# Side-chain swaps in an antibody against a DUF1573 protein

The surface this antibody covers consists mostly of beta strands, with a few loop residues alongside. It is rich in arginine, lysine and glutamate, interspersed with valine and isoleucine, and it belongs to a DUF1573 domain-containing protein from Cytophagales.

Target sequence: MKKLILIFAMAFTAFAVQAQNETEKATTEKEEVKGPVITFDETEKDFGEITQGTKVEHTFKFTNTGTEVLRISNVAATCGCTVPKWPKEPVAPGKTGEIKVSFNSAGKMGKQRSVVRIYSNASEPIEKVTLISNVTKSGK

Starting antibody Fv: VH: QVQLVQSGAEVKKPGASVKVSCKASGYTFTKYSINWVRQAPGQGLEWMGEINPKSGNAYYDEKFQGRVTMTRDTSISTAYMELSRLRSDDTAVYYCARPASKNEMDFAYWGQGTTVTVSS VL: DIQMTQSPSFLSASVGDRVTITCRASQSIFDLLAWYQQKPEKAPKRLIYKASTLQSGVPSRFSGSGSGTEFTLTISSLQPEDFATYYCQQDFDTPLTFGQGTKLEIK

Backbone model:
């Protein structure tokens, strides 16, 4: 009587453990990156054709997809581009932020490519987003 | 692992066009820009332009604007550079190159080069 | 466009020498500079990026320094396999630009 109960209990425990492990493997197939991680919805904005002298704006949205708080220390842009707004406060895991960028086409002509760099404590400490346009004078 | 394998040498006459291919392997082709750099005999390196393989958007040095076209075929992980209205001073080795990360703009990986000779 | 000026254009040195190649940018590029080595009939090989970060697999006799507009590549003890042409490249903004090159000959 007692020996049969022990065998059943051991077999039942083994099945439960195996089922639990398989369930955990199925739910954890994708590893999270340790530390803060900036994940942008898009990393390139093409304004298309714009008339010289116009200012155009775009907002790059991101999520902290990492496991730690994100702190952006600086956002820098190449010539013709300004970054009027970025998160000055910490961005918690799973939370979103925005990098607002502006391009001034005055004095520019033809195809333009502007680089914006985001400096942070993230696992990739320098992230890059790009603005593209084609600046024309023609008639408008 | 990461490899960029270019098409073979070409001999062209002035006024013709050339199309050089760069087949990528060992990585996700759409994640990284493909850049084209040329080198005339005895001369330095000259960046020609880049293509974003995901979008197909290309940006060229002004010097080549109107003569160069950069394209790609994502189904075969291949980038192309076409240079038209060839002149004798377009004789050069043409390289494709890729940065180490999406955030770098210098090149850790280079193709073997394609010699293009433009002679009458 | 950001112009990159290397000096010297040509350098002759002996095995074991310390050699220095300089690169000047026409505007600040912060630390966004790479150094390449190119041997005859070969593609360029990246030695250094971000001004001072040594590429994996590159011998420790190579080092880079500088920021802003002035940059230096140093080979602390020249080896026979180091004869090549060396290029700097700014990776701050497009169009990407290279220095004109420094040809290093041994002896």
């Amino acid at each position: 009587m007692k020996k049969l109960i022990l065998i059943f209990a051991m077999a039942f425990t083994a099945f439960a453990v195996q089922a639990q492990n398989e369930t955990e493997k199925a739910t954890t197939e994708k590893e999270e990156v340790k530390g803060p991680v900036i994940t942008f919805d898009e990393t390139e904005k093409d304004f298309g054709e714009i008339t010289q002298g116009t200012k155009v704006e775009h907002t790059f949205k991101f999520t902290n997809t990492g496991t730690e708080v994100l702190r952006i220390s600086n956002v820098a842009a190449t010539c013709g581009c300004t970054v009027p707004k970025w998160p000055k406060e910490p961005v918690a895991p799973g939370k979103t932020g925005e990098i607002k960028v502006s391009f001034n086409s005055a004095g520019k002509m033809g195809k333009q490519r502007s680089v914006v760099r985001i400096y942070s404590n993230a696992s990739e400490p320098i992230e890059k987003v790009t603005l593209i346009s084609n600046v024309t004078k023609s008639g408008k | 692992q990461v490899q960029l394998v270019q098409s073979g040498a070409e001999v062209k006459k002035p006024g013709a066009s050339v199309k050089v291919s760069c087949k990528a392997s060992g990585y996700t082709f759409t994640k990284y820009s493909i850049n084209w750099v040329r080198q005339a005999p005895g001369q330095g390196l000259e960046w020609m332009g880049e293509i974003n393989p995901k979008s197909g958007n290309a940006y060229y040095d002004e010097k080549f604007q109107g003569r160069v076209t950069m394209t790609r075929d994502t189904s075969i992980s291949t980038a192309y550079m076409e240079l038209s209205r060839l002149r004798s001073d377009d004789t050069a080795v043409y390289y494709c190159a890729r940065p180490a990360s999406k955030n770098e703009m210098d090149f850790a990986y280079w193709g073997q080069g394609t010699t293009v000779t433009v002679s009458s | 466009d950001i112009q990159m000026t290397q000096s010297p254009s040509f350098l002759s040195a002996s095995v074991g020498d310390r050699v220095t190649i300089t690169c000047r940018a026409s505007q600040s590029i912060f630390d966004l500079l790479a150094w390449y080595q190119q041997k005859p009939e070969k593609a360029p090989k990246r030695l250094i990026y971000k001004a001072s970060t040594l590429q994996s697999g590159v011998p420790s006799r190579f080092s880079g320094s500088g920021s802003g507009t002035e940059f230096t590549l140093t080979i602390s003890s020249l080896q026979p396999e180091d004869f090549a042409t060396y290029y700097c490249q700014q990776d701050f903004d497009t169009p990407l630009t290279f220095g004109q090159g420094t040809k290093l000959e041994i002896k």

HC and LC mark the antibody's heavy and light chains, each numbered sequentially rather than by an antibody scheme. All structures here, and all verdicts on whether binding rises, falls or holds, come from computation rather than measurement. Each step makes one swap in the template, the best design so far, and is compared with it.

## Step 1: tryptophan in place of LC Phe92

What does a larger aromatic ring do in CDR-L3?

Result: Computed binding goes up sharply, and the swap enters the template. Tryptophan keeps phenylalanine's packing against target Thr78 and its backbone hydrogen bond to target Arg117. It also packs against target Ala77 and Arg117, so broader coverage probably explains the gain.

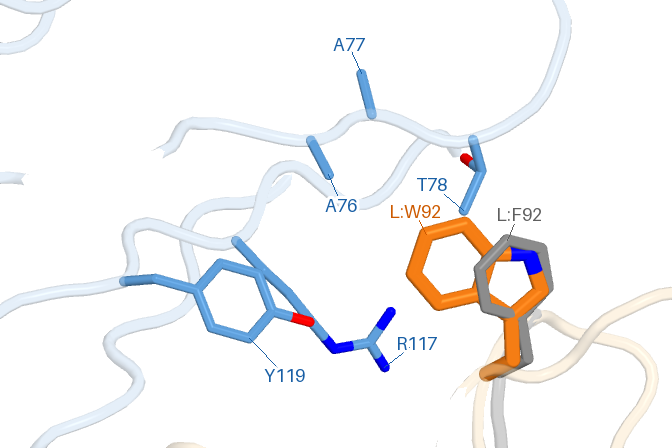
LC Phe92 (gray) and its tryptophan replacement (orange), with target Ala77, Thr78 and Arg117 in blue. In every panel, a dashed line is a polar contact in that particular model; the text goes by what most predictions agree on, which may be fewer bonds.

## Step 2: serine in place of LC Asp93

Next door, how does a small hydroxyl compare with a carboxylate?

Result: The variant scores far below the template. Both residues rest against target Thr78, so the contacts do not explain the drop. Losing a negative charge may matter on this arginine-bearing surface.

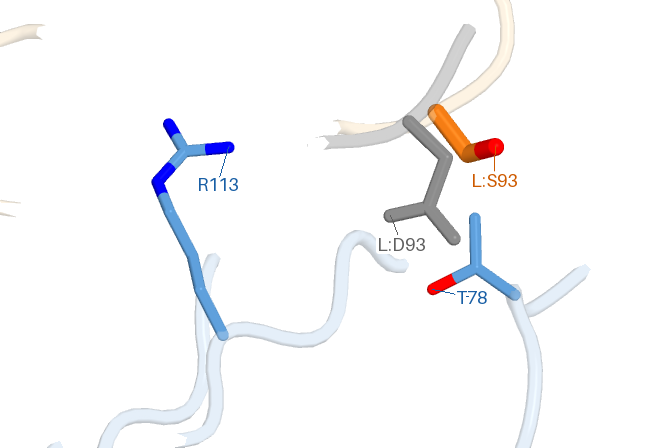
Serine in place of LC Asp93, with target Thr78 and Arg113.

## Step 3: histidine in place of HC Asn103

What happens when a CDR-H3 amide becomes a ring?

Result: The swap is predicted to be strongly deleterious. Asparagine lies against target Glu127 and Lys128, hydrogen bonding to the former and to the latter's backbone. Histidine may not fit that geometry, although the variant cannot be placed reliably on the target.

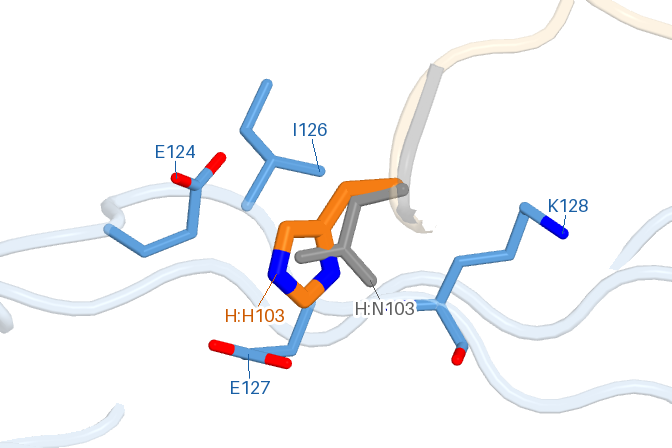
Histidine in place of HC Asn103, overlaid on the earlier pose with target Glu127 and Lys128.

## Step 4: asparagine in place of LC Asp93

Suppose aspartate's shape stays but its charge goes?

Result: Computed binding goes down steeply. Contact with target Thr78 persists, and the similar shapes strengthen the inference that charge matters here.

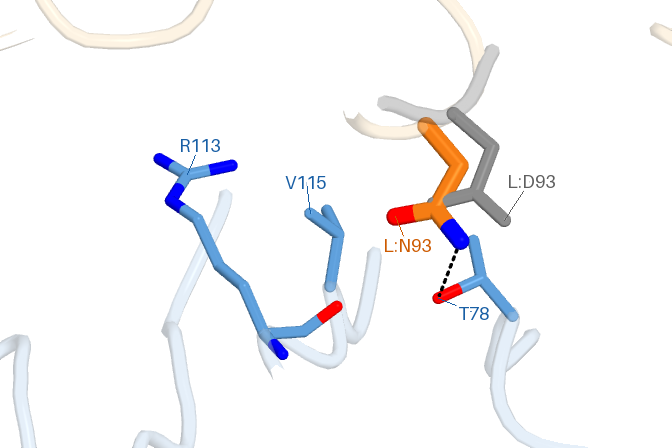
Asparagine in place of LC Asp93, with target Thr78, Arg113 and Val115.

## Step 5: methionine in place of HC Glu50

How does a flexible, nonpolar side chain fare here in CDR-H2?

Result: It scores far below the template. Glutamate packs against target Arg113 and forms a salt bridge with it, a pairing methionine cannot supply. The variant has no dependable modelled pose.

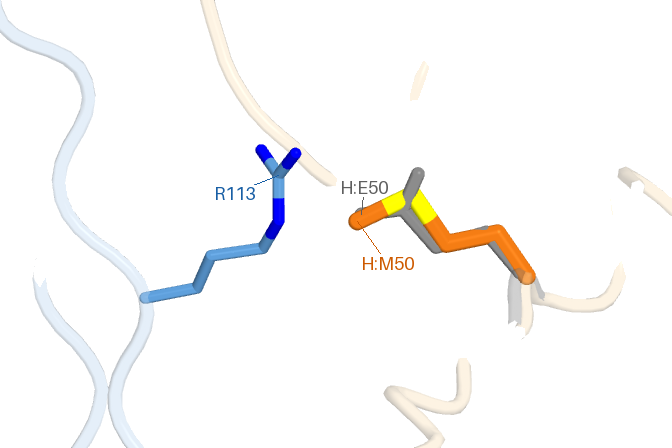
Methionine in place of HC Glu50, overlaid on the earlier pose with target Arg113.

## Step 6: glutamine in place of HC Asn57

What follows from lengthening this CDR-H2 amide by one carbon?

Result: Computed binding goes down markedly. Asparagine hydrogen bonds to target Glu44 and touches target Ile132. With glutamine the complex is too uncertain to interpret, leaving the cause open.

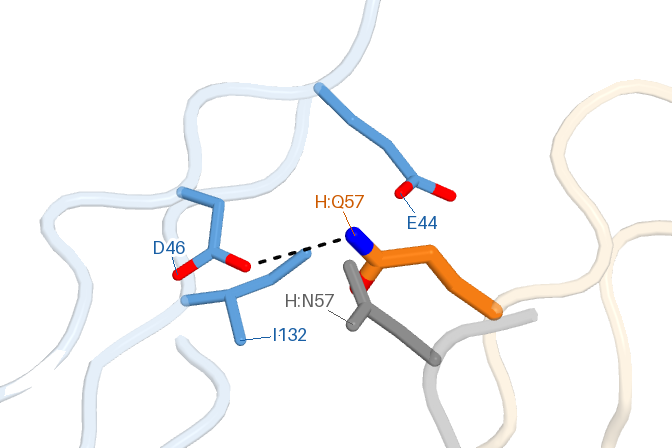
Glutamine in place of HC Asn57, with target Glu44 and Ile132.

## Step 7: phenylalanine in place of LC Leu32

Does CDR-L1 prefer a branched side chain or a flat ring?

Result: Phenylalanine scores above the template and is carried forward. Like leucine, it sits against target Arg117, whose flat, charged end may favor an aromatic partner. The antibody also shifts, adding packing between HC Asn52 and target Glu44, so the benefit need not be entirely local.

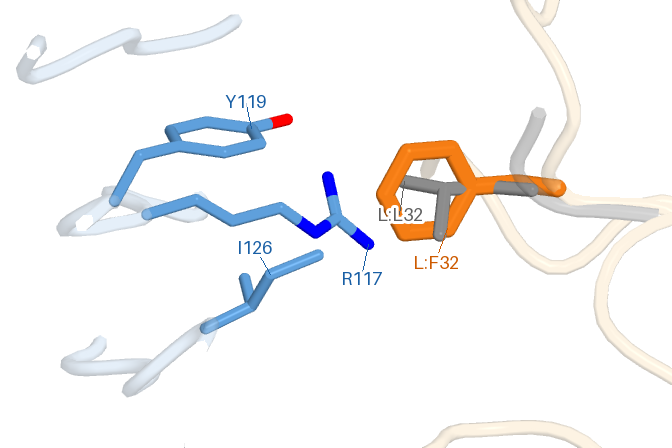
Phenylalanine in place of LC Leu32, with target Arg117, Tyr119 and Ile126.

## Step 8: glutamate in place of HC Ala100

What does an added acid do in CDR-H3?

Result: It is predicted to be neutral, and alanine stays. Alanine only grazes target Glu22, while glutamate finds no lasting partner in the shifted complex.

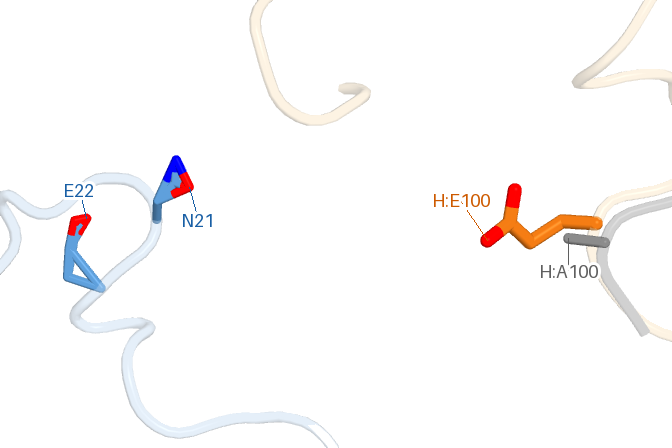
Glutamate in place of HC Ala100, with target Asn21 and Glu22.

## Step 9: glutamine in place of LC Trp92

How does a polar amide compare with tryptophan's ring?

Result: Computed binding goes down. Glutamine keeps the backbone hydrogen bond to target Arg117 and adds one from its side chain, but loses the packing against target Thr78 and Arg117. The pose moves, bringing LC Phe32 against target Ile126. Apparently these gains do not repay the lost ring surface.

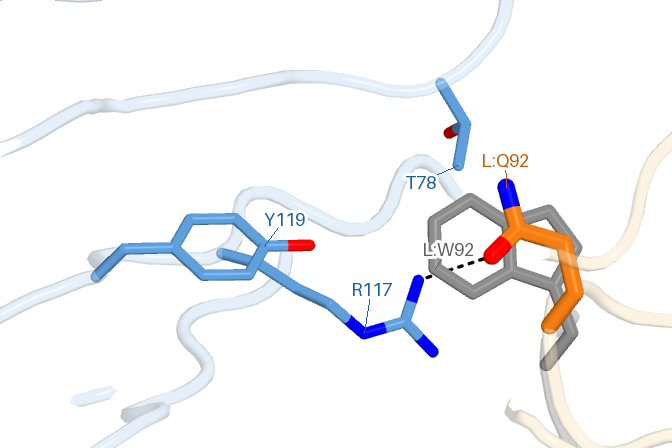
Glutamine in place of LC Trp92, with target Thr78 and Arg117.

## Step 10: histidine in place of HC Asn52

What if an imidazole ring replaces this CDR-H2 amide?

Result: The prediction is strongly deleterious. Asparagine nestles against target Glu44 and hydrogen bonds to it. Histidine may be too bulky for that fit, but there is no trustworthy pose to check.

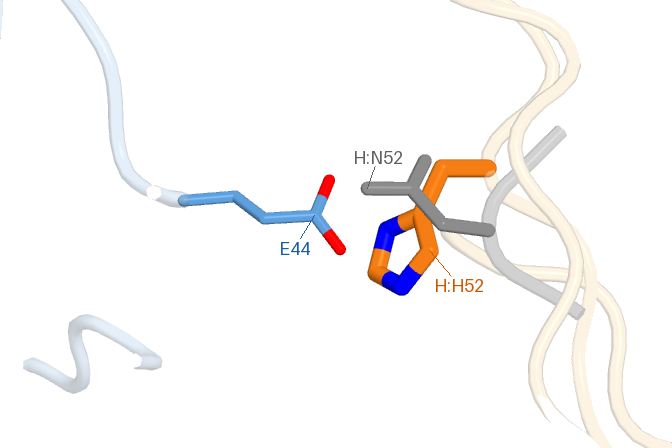
Histidine in place of HC Asn52, with target Glu44.

## Step 11: valine in place of HC Arg98

What comes of removing a positive charge at the base of CDR-H3?

Result: The variant scores about level with the template and is not kept. Neither residue contacts the target consistently. The pose changes and HC Met105 loses its packing against target Val115, without evident net cost.

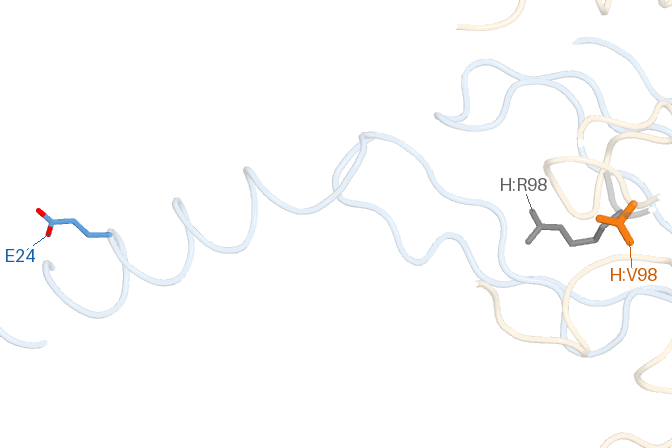
Valine in place of HC Arg98, with target Glu24.

## Step 12: glutamine in place of HC Glu50

How does glutamate's uncharged counterpart perform?

Result: Computed binding goes down sharply. The antibody repositions, and the salt bridge to target Arg113 becomes an ordinary hydrogen bond. Together with the methionine swap, this suggests the position needs the charge itself.

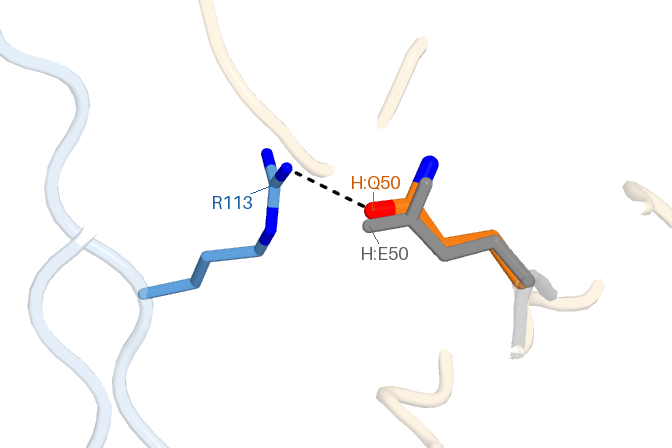
Glutamine in place of HC Glu50, with target Arg113.

## Step 13: histidine in place of LC Gln55

How does CDR-L2 respond to histidine?

Result: Computed binding holds roughly steady, and glutamine stays. The pose shifts and a hydrogen bond to target Glu22 disappears, with histidine making no stable contact instead. That bond presumably contributes little.

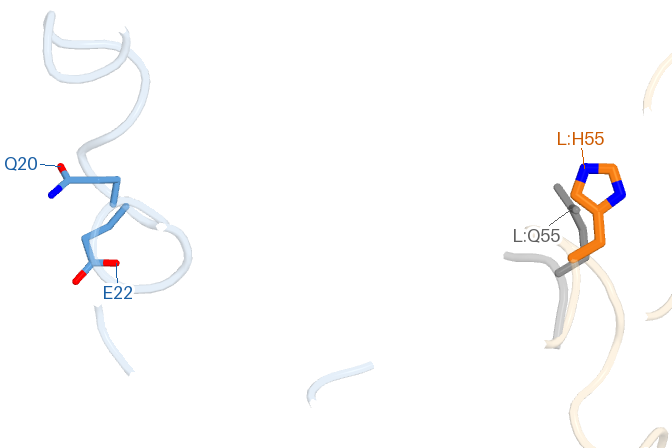
Histidine in place of LC Gln55, with target Gln20 and Glu22.

## Step 14: phenylalanine in place of LC Thr53

What about a large hydrophobic ring in the same loop?

Result: The swap is predicted to be neutral and is left out. Although the pose alters, neither threonine nor phenylalanine engages the target persistently.

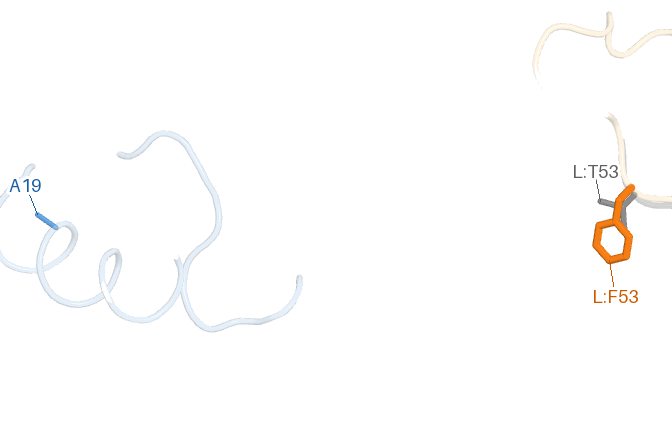
Phenylalanine in place of LC Thr53, with target Ala19.

## Step 15: tryptophan in place of HC Asn57

What does the largest side chain do at this CDR-H2 position?

Result: It is predicted to be beneficial and joins the template. Asparagine's hydrogen bond and packing with target Glu44 give way to tryptophan lying against target Lys111 and Ile132. As the antibody shifts, the HC Ala58 backbone gains a hydrogen bond to target Lys111, while target Glu44 loses packing from HC Asn52 and a hydrogen bond from HC Ser55. Isoleucine and lysine's hydrocarbon stem plausibly suit a broad ring, helping to outweigh those losses.

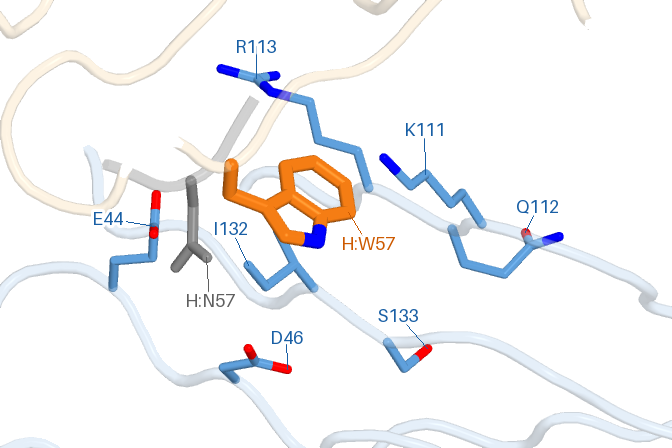
Tryptophan in place of HC Asn57, with target Glu44, Lys111 and Ile132.

## Step 16: glycine in place of LC Asp93

What if this CDR-L3 position has no side chain?

Result: The variant scores below the template. Aspartate packs against target Thr78, which glycine merely brushes. Serine and asparagine keep that packing and still lose, so the missing charge is the likelier common cause.

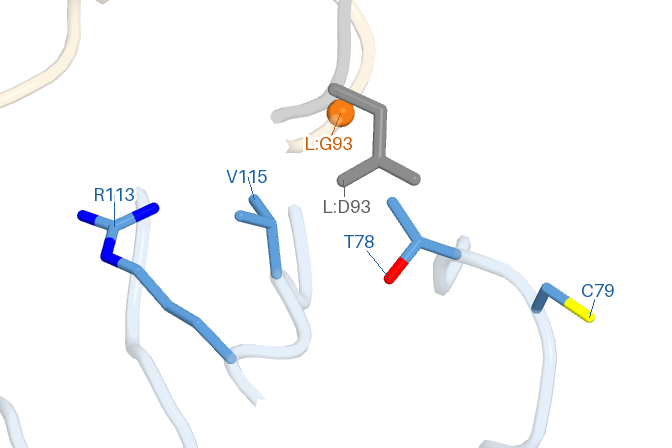
Glycine in place of LC Asp93, with target Thr78 and Arg113.

## The resulting design

The best design comes from step 15 and scores far above the start, with a confidently predicted interface. It carries tryptophan in place of LC Phe92, phenylalanine in place of LC Leu32 and tryptophan in place of HC Asn57.

Final sequence: VH: QVQLVQSGAEVKKPGASVKVSCKASGYTFTKYSINWVRQAPGQGLEWMGEINPKSGWAYYDEKFQGRVTMTRDTSISTAYMELSRLRSDDTAVYYCARPASKNEMDFAYWGQGTTVTVSS VL: DIQMTQSPSFLSASVGDRVTITCRASQSIFDFLAWYQQKPEKAPKRLIYKASTLQSGVPSRFSGSGSGTEFTLTISSLQPEDFATYYCQQDWDTPLTFGQGTKLEIK

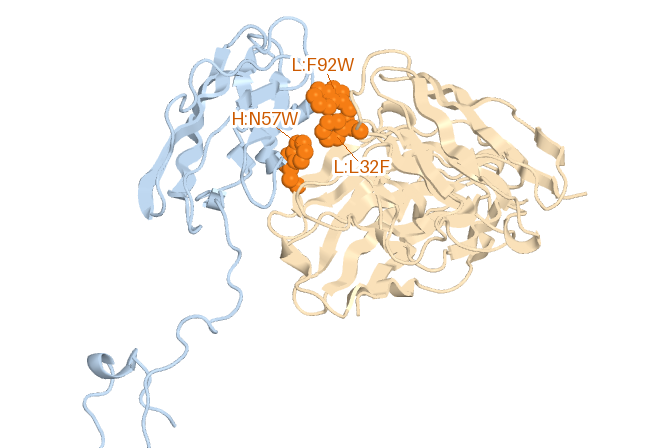
The final complex, with the target pale blue, the antibody pale orange and the changed side chains as orange spheres.

## What this target wants from a binder

The predictions favor aromatic rings against the target's long basic side chains: LC Trp92 and LC Phe32 on target Arg117, and HC Trp57 on target Lys111 and nearby Ile132. They also favor acids, with HC Glu50 paired to target Arg113 and LC Asp93 beside target Thr78. Compact amides suit HC Asn52, facing target Glu44, and HC Asn103, facing target Glu127 and Lys128. HC Tyr59, HC Lys102, HC Met105, LC Asp91 and LC Thr94 complete the interface, though no step tests them.

The same predictions argue against neutralizing either acid, replacing either asparagine with histidine, or putting glutamine at HC 57 or LC 92. Swaps at HC 98, HC 100, LC 53 and LC 55, outside the main interface, leave computed binding about the same.